# Design review: an antibody Fv against an antirestriction protein

The target is an antirestriction protein from Gammaproteobacteria: MMNNAAQIETAVTANQIPTTSRINALPRHFGRHMMAVETVVFAYMRELVEAYQGGYWEFYDLSNGGFYMAPTGTQELRVSVSGNYFDGDMSPDAAGIVACLFAYGYLANSTGAAALSRHFHWLRDYALDHPEAGKILAAID

The starting Fv, numbered sequentially along each chain: VH: QVQLQESGPGLVKPSQTLSLTCSFSGFSLSSENFEAGWIRQPSGKGLEWLAHIESNDEKYYNPSLKSRLTISKDTSKNQVSLKITSVTAADTAVYFCAHIDWDEPGFRYWGQGTLVTVSS VL: DIQMTQSTSSLSASVGDRVTITCRASQSVLPPLNWYQQKPGKAVKLLIYYASRLASGVPSRFSGSGSGTDYTLTISSLQQEDFATYFCQQNLSVYLTFGQGTKLEIK

Computed backbone of the complex, before any changes:
Amino acid sequence: MMNNAAQIETAVTANQIPTTSRINALPRHFGRHMMAVETVVFAYMRELVEAYQGGYWEFYDLSNGGFYMAPTGTQELRVSVSGNYFDGDMSPDAAGIVACLFAYGYLANSTGAAALSRHFHWLRDYALDHPEAGKILAAID
Amino acid sequence: QVQLQESGPGLVKPSQTLSLTCSFSGFSLSSENFEAGWIRQPSGKGLEWLAHIESNDEKYYNPSLKSRLTISKDTSKNQVSLKITSVTAADTAVYFCAHIDWDEPGFRYWGQGTLVTVSS
Amino acid sequence: DIQMTQSTSSLSASVGDRVTITCRASQSVLPPLNWYQQKPGKAVKLLIYYASRLASGVPSRFSGSGSGTDYTLTISSLQQEDFATYFCQQNLSVYLTFGQGTKLEIK
């Protein structure tokens, strides 16, 4: 039988950042851009999710060095990206990933910061193996 | 208390290389998530950003000066350095080093500045 | 490159006055817009970051506002120690730029 050790070594995992470590998460990943990242992620969430009214977000470190944040809960959210002809339901976790990918892409271009480009690629690599990868990739296409 | 101190030559002849050093105290350049940079001010003029370096050694330069600038850090000496090649009278200025604190994203800590005069 | 314009180079005011200094960006810089105070022979001091956030140790008479391309620094009741030169700085792009400065002088 084939050994899956290589797949384990290449799989990107997400670790939820505990409440006690949240205050340092954005500065650690984004430095001076931390407030812009938060602002633009929430702006994309409001734009893309019709019924979104805020709430608590969880923060995640990725094993490849990446980061994302997503709303809590299990109730699916309707996500609409008219520029990509996407309109569909996804988990709050997947919706958060979509909002972060749009924010990182936008800020990489507007800031010129290499860190934002790295974070986009790290999160996209995680999304490829996500249970909702098809929807996430269709939304950001 | 974070403090920055610039060190420079005072006087440099045209066409030479200007070398500047910023020494940090109260903060370690081995820390994660910092940025440090150089800003200059010609007499009676405004502030001009020159370069900055991030803790991961990522470097950014003022595009109008990029070919002449080199920024580096030495974590063992707790220093950030700037070199400017092929100086002219237009490079006469007060040179500041400054540090971006991740809590308040901006140049939070500045040195007092060091005057560099380019003259024959 | 994002150009920052402070159209007023010098401004005269009296102690107690309300003073407004303006800054315009050549393109939108979101909220990452900073204000600095410079006095001769002194280290430069961060006053406002992210357009409107007051830096630690800065008196509450200072405030910042604006978004997109237009930003203001306001001193609600001018004090003797506030006569200085004020610079805006966009902090969105890694290629940082400052306004030309506005010198605030005693009337």

Every structure and outcome here is a computed prediction, with no assay behind it.

## The residues around target R32

The first mutant carries light P32Y, in CDR-L1, where the proline only grazes target A36. Predicted affinity is much higher than for the starting design, and this mutant becomes the running best.

The tyrosine hydrogen-bonds to the backbone of target R32 and A36 and lies against R32, H33 and A36. It probably helps because its ring spans a gap that proline leaves open, while its hydroxyl reaches exposed backbone. Its neighbors adjust too: heavy W102 gains contact with target G31 and R32, and light N91 settles against R32. Heavy I100 leaves that arginine, and light Y50 loses its hydrogen bond to target M35 and its packing with A36.

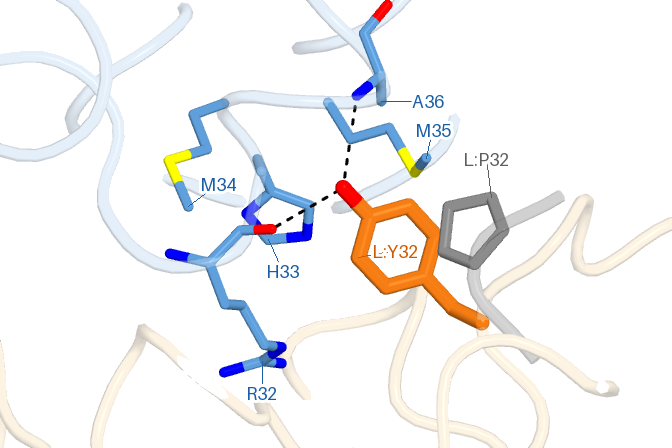
Light P32Y beside target R32 through A36, with the old side chain in gray, the new one in orange and target residues in blue. These views use one predicted model apiece and draw its polar contacts as dashes; a bond that most other predictions lack is treated as absent in the text.

Light N91Q lengthens a CDR-L3 residue that rests against target R32 and hydrogen-bonds to it through its own backbone. The mutation is predicted to diminish binding sharply and is set aside. Glutamine keeps those contacts, but nearby light S93 loses its backbone hydrogen bond to the arginine. The extra methylene may crowd the site enough to displace the loop.

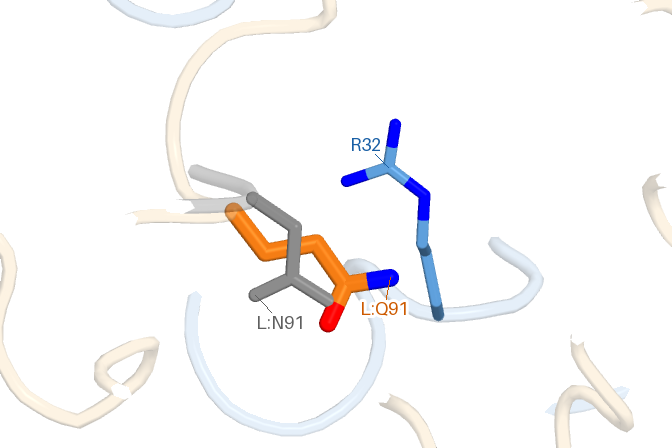
Light N91Q next to target R32.

Heavy E35R reverses the charge of a CDR-H1 glutamate that forms a salt bridge with target R32. The predicted effect is strongly negative, so the glutamate stays. The model cannot place this mutant reliably, which leaves its contacts unknown. A likely cause is that an attraction to the target arginine becomes a repulsion, with added bulk as well.

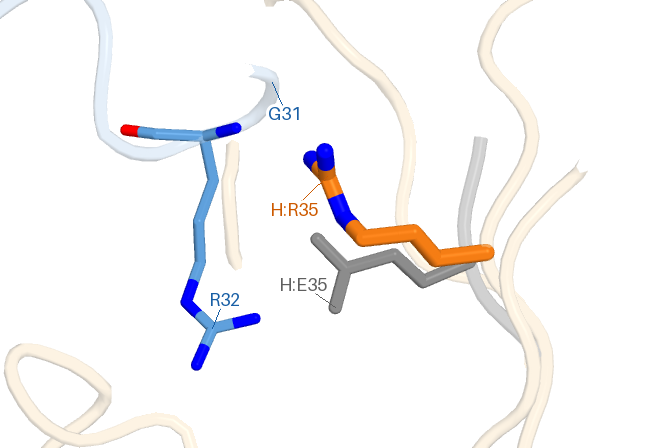
Heavy E35R, laid onto the earlier design's pose, with target G31 and R32.

## CDR-L3 and the surface around target T111

Light L92F and light L96F come together in the next mutant. Light L92 contacts target T111 and makes a backbone hydrogen bond to H33, while light L96 only brushes target R32. The pair is predicted to boost binding, and both mutations join the running best.

Light F92 keeps the hydrogen bond and extends across target L107, S110 and T111. Light F96 now sits against target R32. The larger rings plausibly cover surface that the leucines cannot reach, although this mutant does not show how the gain divides between them.

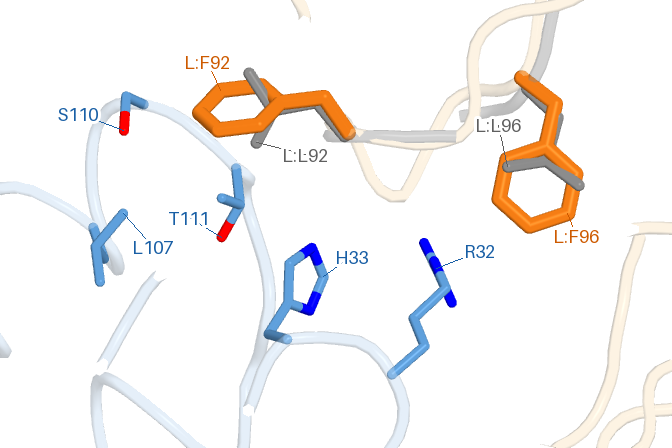
Light L92F and L96F with target R32, H33, L107, S110 and T111.

Another mutant combines light F92L with light S93E. It removes the ring lying across target L107, S110 and T111, and puts a charge on a residue whose backbone hydrogen-bonds to target R32. By the model, it is far less likely to bind than the running best, and neither mutation is kept.

The backbone hydrogen bonds survive at both positions, but the leucine's packing shrinks to target T111. That lost coverage probably matters. The glutamate may carry a cost of its own, though its contacts reveal none and it is not tested alone.

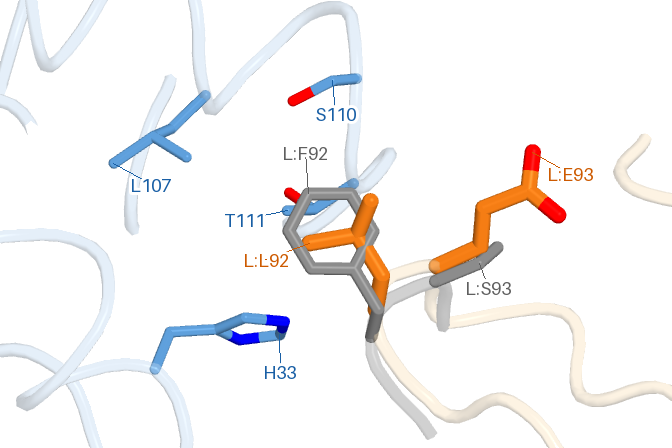
Light F92L and S93E with target H33, L107, S110 and T111.

Light V94S changes a valine that nestles against target G112 and A113 and shares a backbone-to-backbone hydrogen bond with T111. Predicted affinity is lower, and the valine remains. Serine preserves that bond and adds another to the backbone of target T111, but gives up the packing. The site appears to prefer a nonpolar side chain, perhaps because the new bond does not repay the cost of taking a hydroxyl out of water.

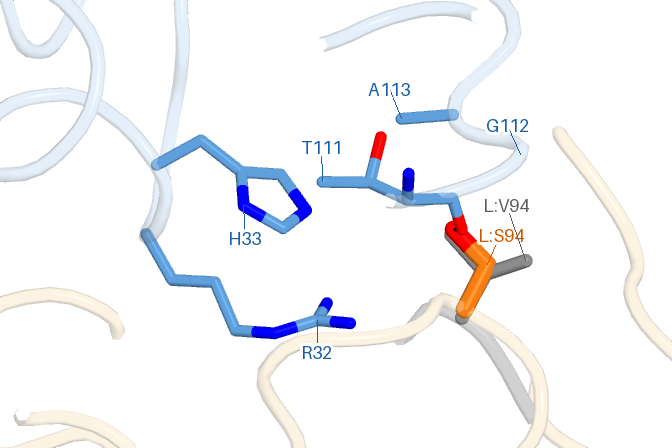
Light V94S among target R32, H33, T111, G112 and A113.

## The flanks of the interface

Heavy D103Y alters a CDR-H3 aspartate that has no consistent contact with the target. The mutation is predicted to be advantageous and is carried forward in the running best. The tyrosine lies against target P27 and M34. Proline and methionine offer nonpolar surfaces that suit an aromatic ring better than a short, charged side chain, so the gain likely comes from widening the interface while existing contacts hold.

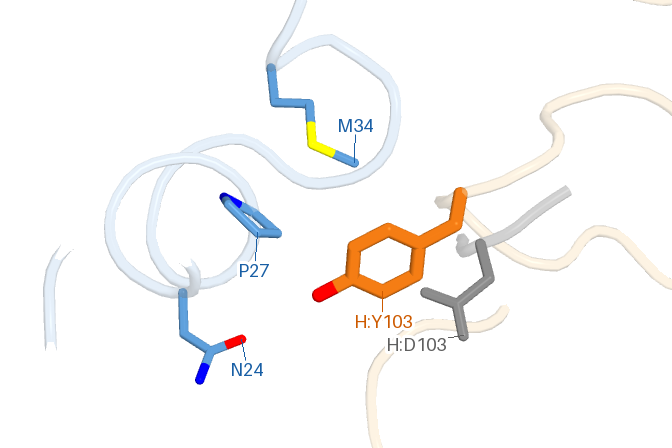
Heavy D103Y near target N24, P27 and M34.

Heavy H52W and light L30Y together introduce larger aromatic side chains into CDR-H2 and CDR-L1. In the running best, the histidine makes only glancing contact with target R32, and the leucine just reaches target V40, Y106 and L107. This combination is predicted to be highly damaging and is dropped.

The tryptophan still only skims target R32, and the tyrosine finds no stable partner, although light P31 gains contact with target M35. Neither ring makes use of its size. The contacts do not explain so large a loss, and it cannot be assigned to either mutation.

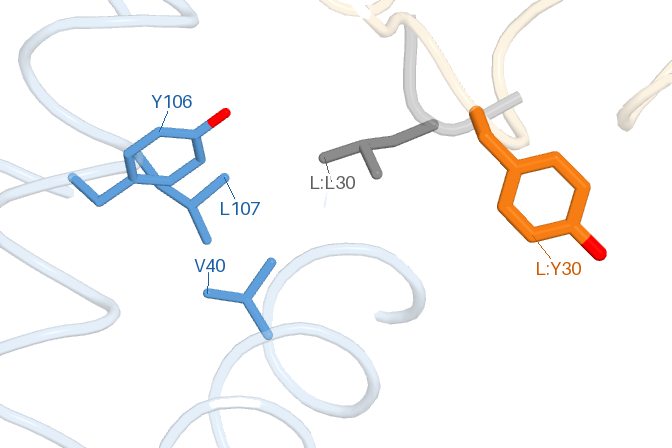
Light L30Y with target V40, Y106 and L107.

## The light chain between target R32 and A114

Light V94T swaps one methyl group for a hydroxyl on the valine, which in the running best contacts target T111, G112 and A113. The predicted effect is negative, leaving the running best as it is.

Threonine keeps the backbone hydrogen bond and the contact with target G112 and A113, and trades packing against T111 for a further bond to its backbone. Elsewhere, heavy E58 no longer rests on target A114, nor light N91 on target R32. Since threonine and valine have nearly the same shape, polarity is the likelier cause, as with serine.

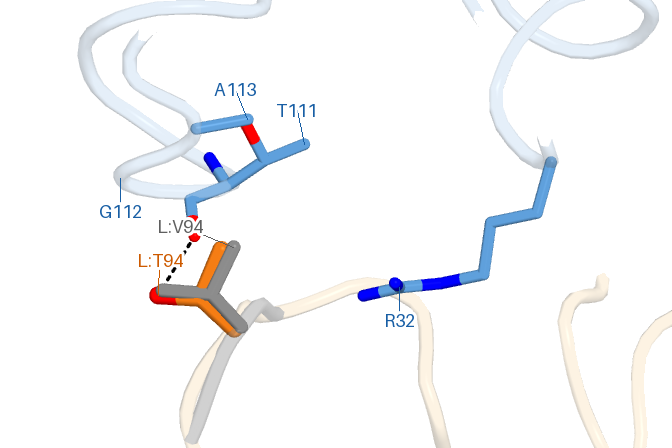
Light V94T with target R32, T111, G112 and A113.

Light N91D and light V94A are paired next. The asparagine lies against target R32, and the valine against target T111 through A113. Predicted affinity is essentially unchanged, and the pair is not adopted.

Aspartate keeps the asparagine's contacts without forming a salt bridge. Alanine retains only the backbone hydrogen bond to target T111, and heavy E35 loses its packing against target R32. Unless the two mutations offset each other, the valine's packing seems dispensable when its replacement is small and nonpolar.

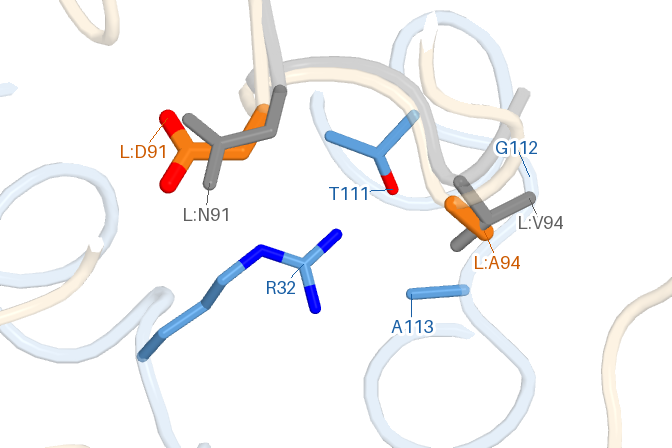
Light N91D and V94A with target R32, T111, G112 and A113.

Light F96Q puts a polar amide in place of the ring that sits against target R32. The change is predicted to be tolerated, with no clear gain, so the running best keeps phenylalanine.

Glutamine has only marginal contact with the arginine. Heavy Y103 gains a hydrogen bond to the backbone of target I23, while packing is lost between heavy E35 and target R32 and between heavy E58 and target A114. A ring at light 96 thus looks optional. This hints that light F92 supplies more of the earlier joint gain, without establishing it.

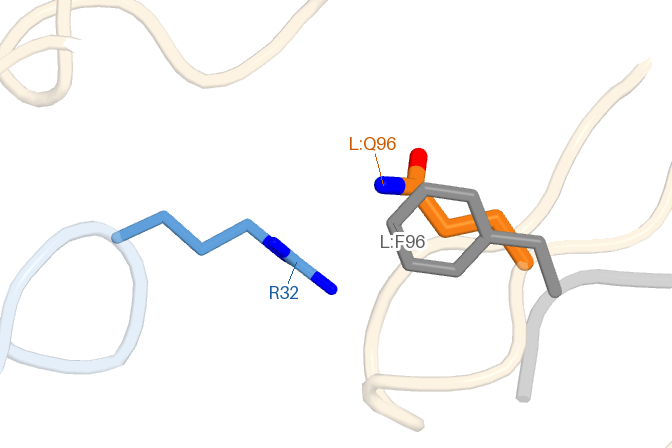
Light F96Q beside target R32.

Light N91T with light V94A again changes the asparagine beside target R32 and the valine over target T111 through A113. By the model, this mutant is about as likely to bind as the running best, which stays in place.

Both positions keep their backbone hydrogen bonds and lose their packing, and light Y32 loses its contact with target H33. In possible compensation, heavy Y60 meets target A113 and light S93 hydrogen-bonds to the backbone of target T111. The result suggests that this loop does much of its work through its main chain.

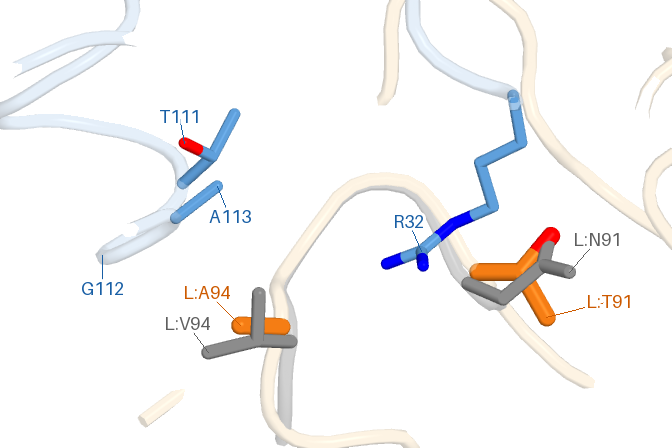
Light N91T and V94A with target R32, T111, G112 and A113.

Light V94D places a negative charge where the valine meets target T111, G112 and A113. It is predicted to diminish binding and is not retained.

The aspartate forms a salt bridge with target R32, touches A113 and hydrogen-bonds to the backbone of A114. Heavy E54, E58 and Y60 also gain interactions with target R118. However, the backbone bond to target T111 disappears, heavy E58 loses contact with A114, and heavy E35 loses both its salt bridge and its packing with R32. The new carboxylate seems to draw the arginine away from its existing partner, so an attractive new contact comes at the expense of established ones.

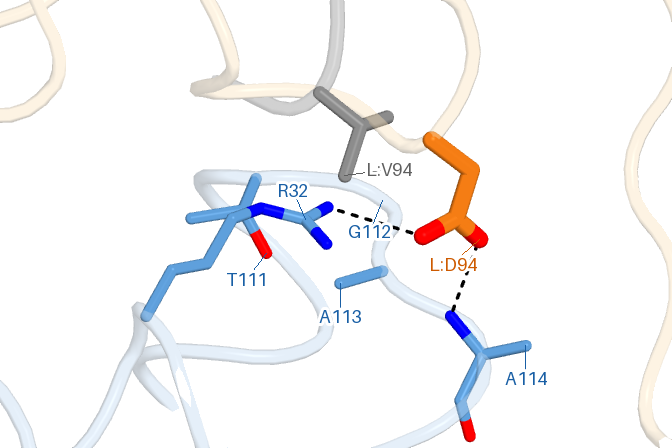
Light V94D with target R32 and T111 through A114.

Light N91D now appears alone, replacing the amide that lies against target R32 with a similarly sized carboxylate. The predicted effect is neutral, and the asparagine stays. The backbone hydrogen bond persists, the packing is lost and no salt bridge forms. Length therefore seems to matter more here than a negative charge. The result also suggests that light V94A is close to neutral in the earlier pairing.

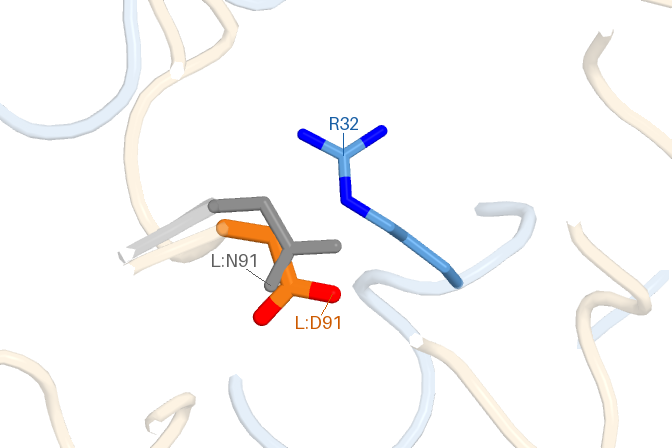
Light N91D next to target R32.

Light Y32K replaces the CDR-L1 tyrosine that lies against target R32, H33 and A36 and hydrogen-bonds to the backbone of R32 and A36. Predicted affinity is much lower, so the tyrosine is kept.

Lysine still bonds to the backbone of target R32, but loses the ring's packing and brings a positive charge close to the arginine. Heavy P105 and light N91 stop packing against that residue, and light F92 loses its backbone hydrogen bond to target H33. Repulsion and the missing ring probably both contribute.

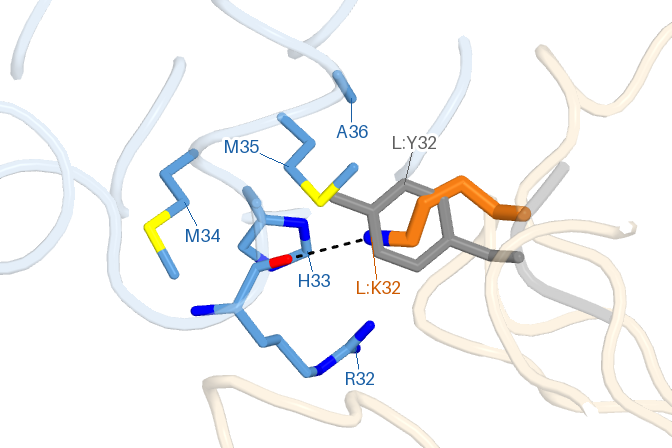
Light Y32K beside target R32 through A36.

## The interface as a whole

The best design overall carries light P32Y, L92F and L96F together with heavy D103Y. Its predicted affinity is much higher than that of the starting design, and its interface is modelled with confidence.

Its sequence: VH: QVQLQESGPGLVKPSQTLSLTCSFSGFSLSSENFEAGWIRQPSGKGLEWLAHIESNDEKYYNPSLKSRLTISKDTSKNQVSLKITSVTAADTAVYFCAHIDWYEPGFRYWGQGTLVTVSS VL: DIQMTQSTSSLSASVGDRVTITCRASQSVLPYLNWYQQKPGKAVKLLIYYASRLASGVPSRFSGSGSGTDYTLTISSLQQEDFATYFCQQNFSVYFTFGQGTKLEIK

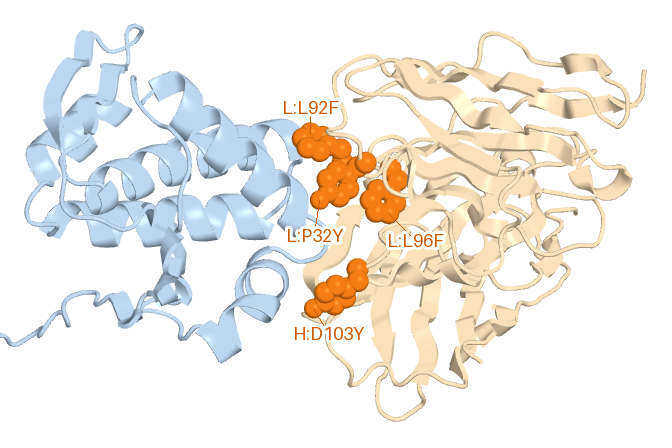
The whole final complex, with the target in pale blue, the binder in pale orange and side chains that differ from the start as orange spheres.

The predictions favor a binder that encloses target R32. Heavy E35 supplies the opposite charge, light Y32 and heavy W102 and P105 surround the arginine, and the backbones of light 91 and 93 hydrogen-bond to it. Tyrosine at light 32 gives the largest predicted gain. Light 91 suits a short side chain, while light 96 accepts either phenylalanine or glutamine.

Around that center, the model favors aromatic rings where they reach target surface: heavy Y103 on target P27 and M34, and probably light F92 on target L107, S110 and T111. Light 94 is best kept small and nonpolar, with its backbone bonded to target T111. Heavy E58 and Y60 also engage the target around A114 and R118, and light Y50 contacts M35, but their preferences are untested.

The predictions argue against positive charge near target R32, a longer side chain at light 91, and polar residues at light 94, including an acid that competes with heavy E35. They also disfavor heavy H52W with light L30Y, and light F92L with S93E, though only as pairs.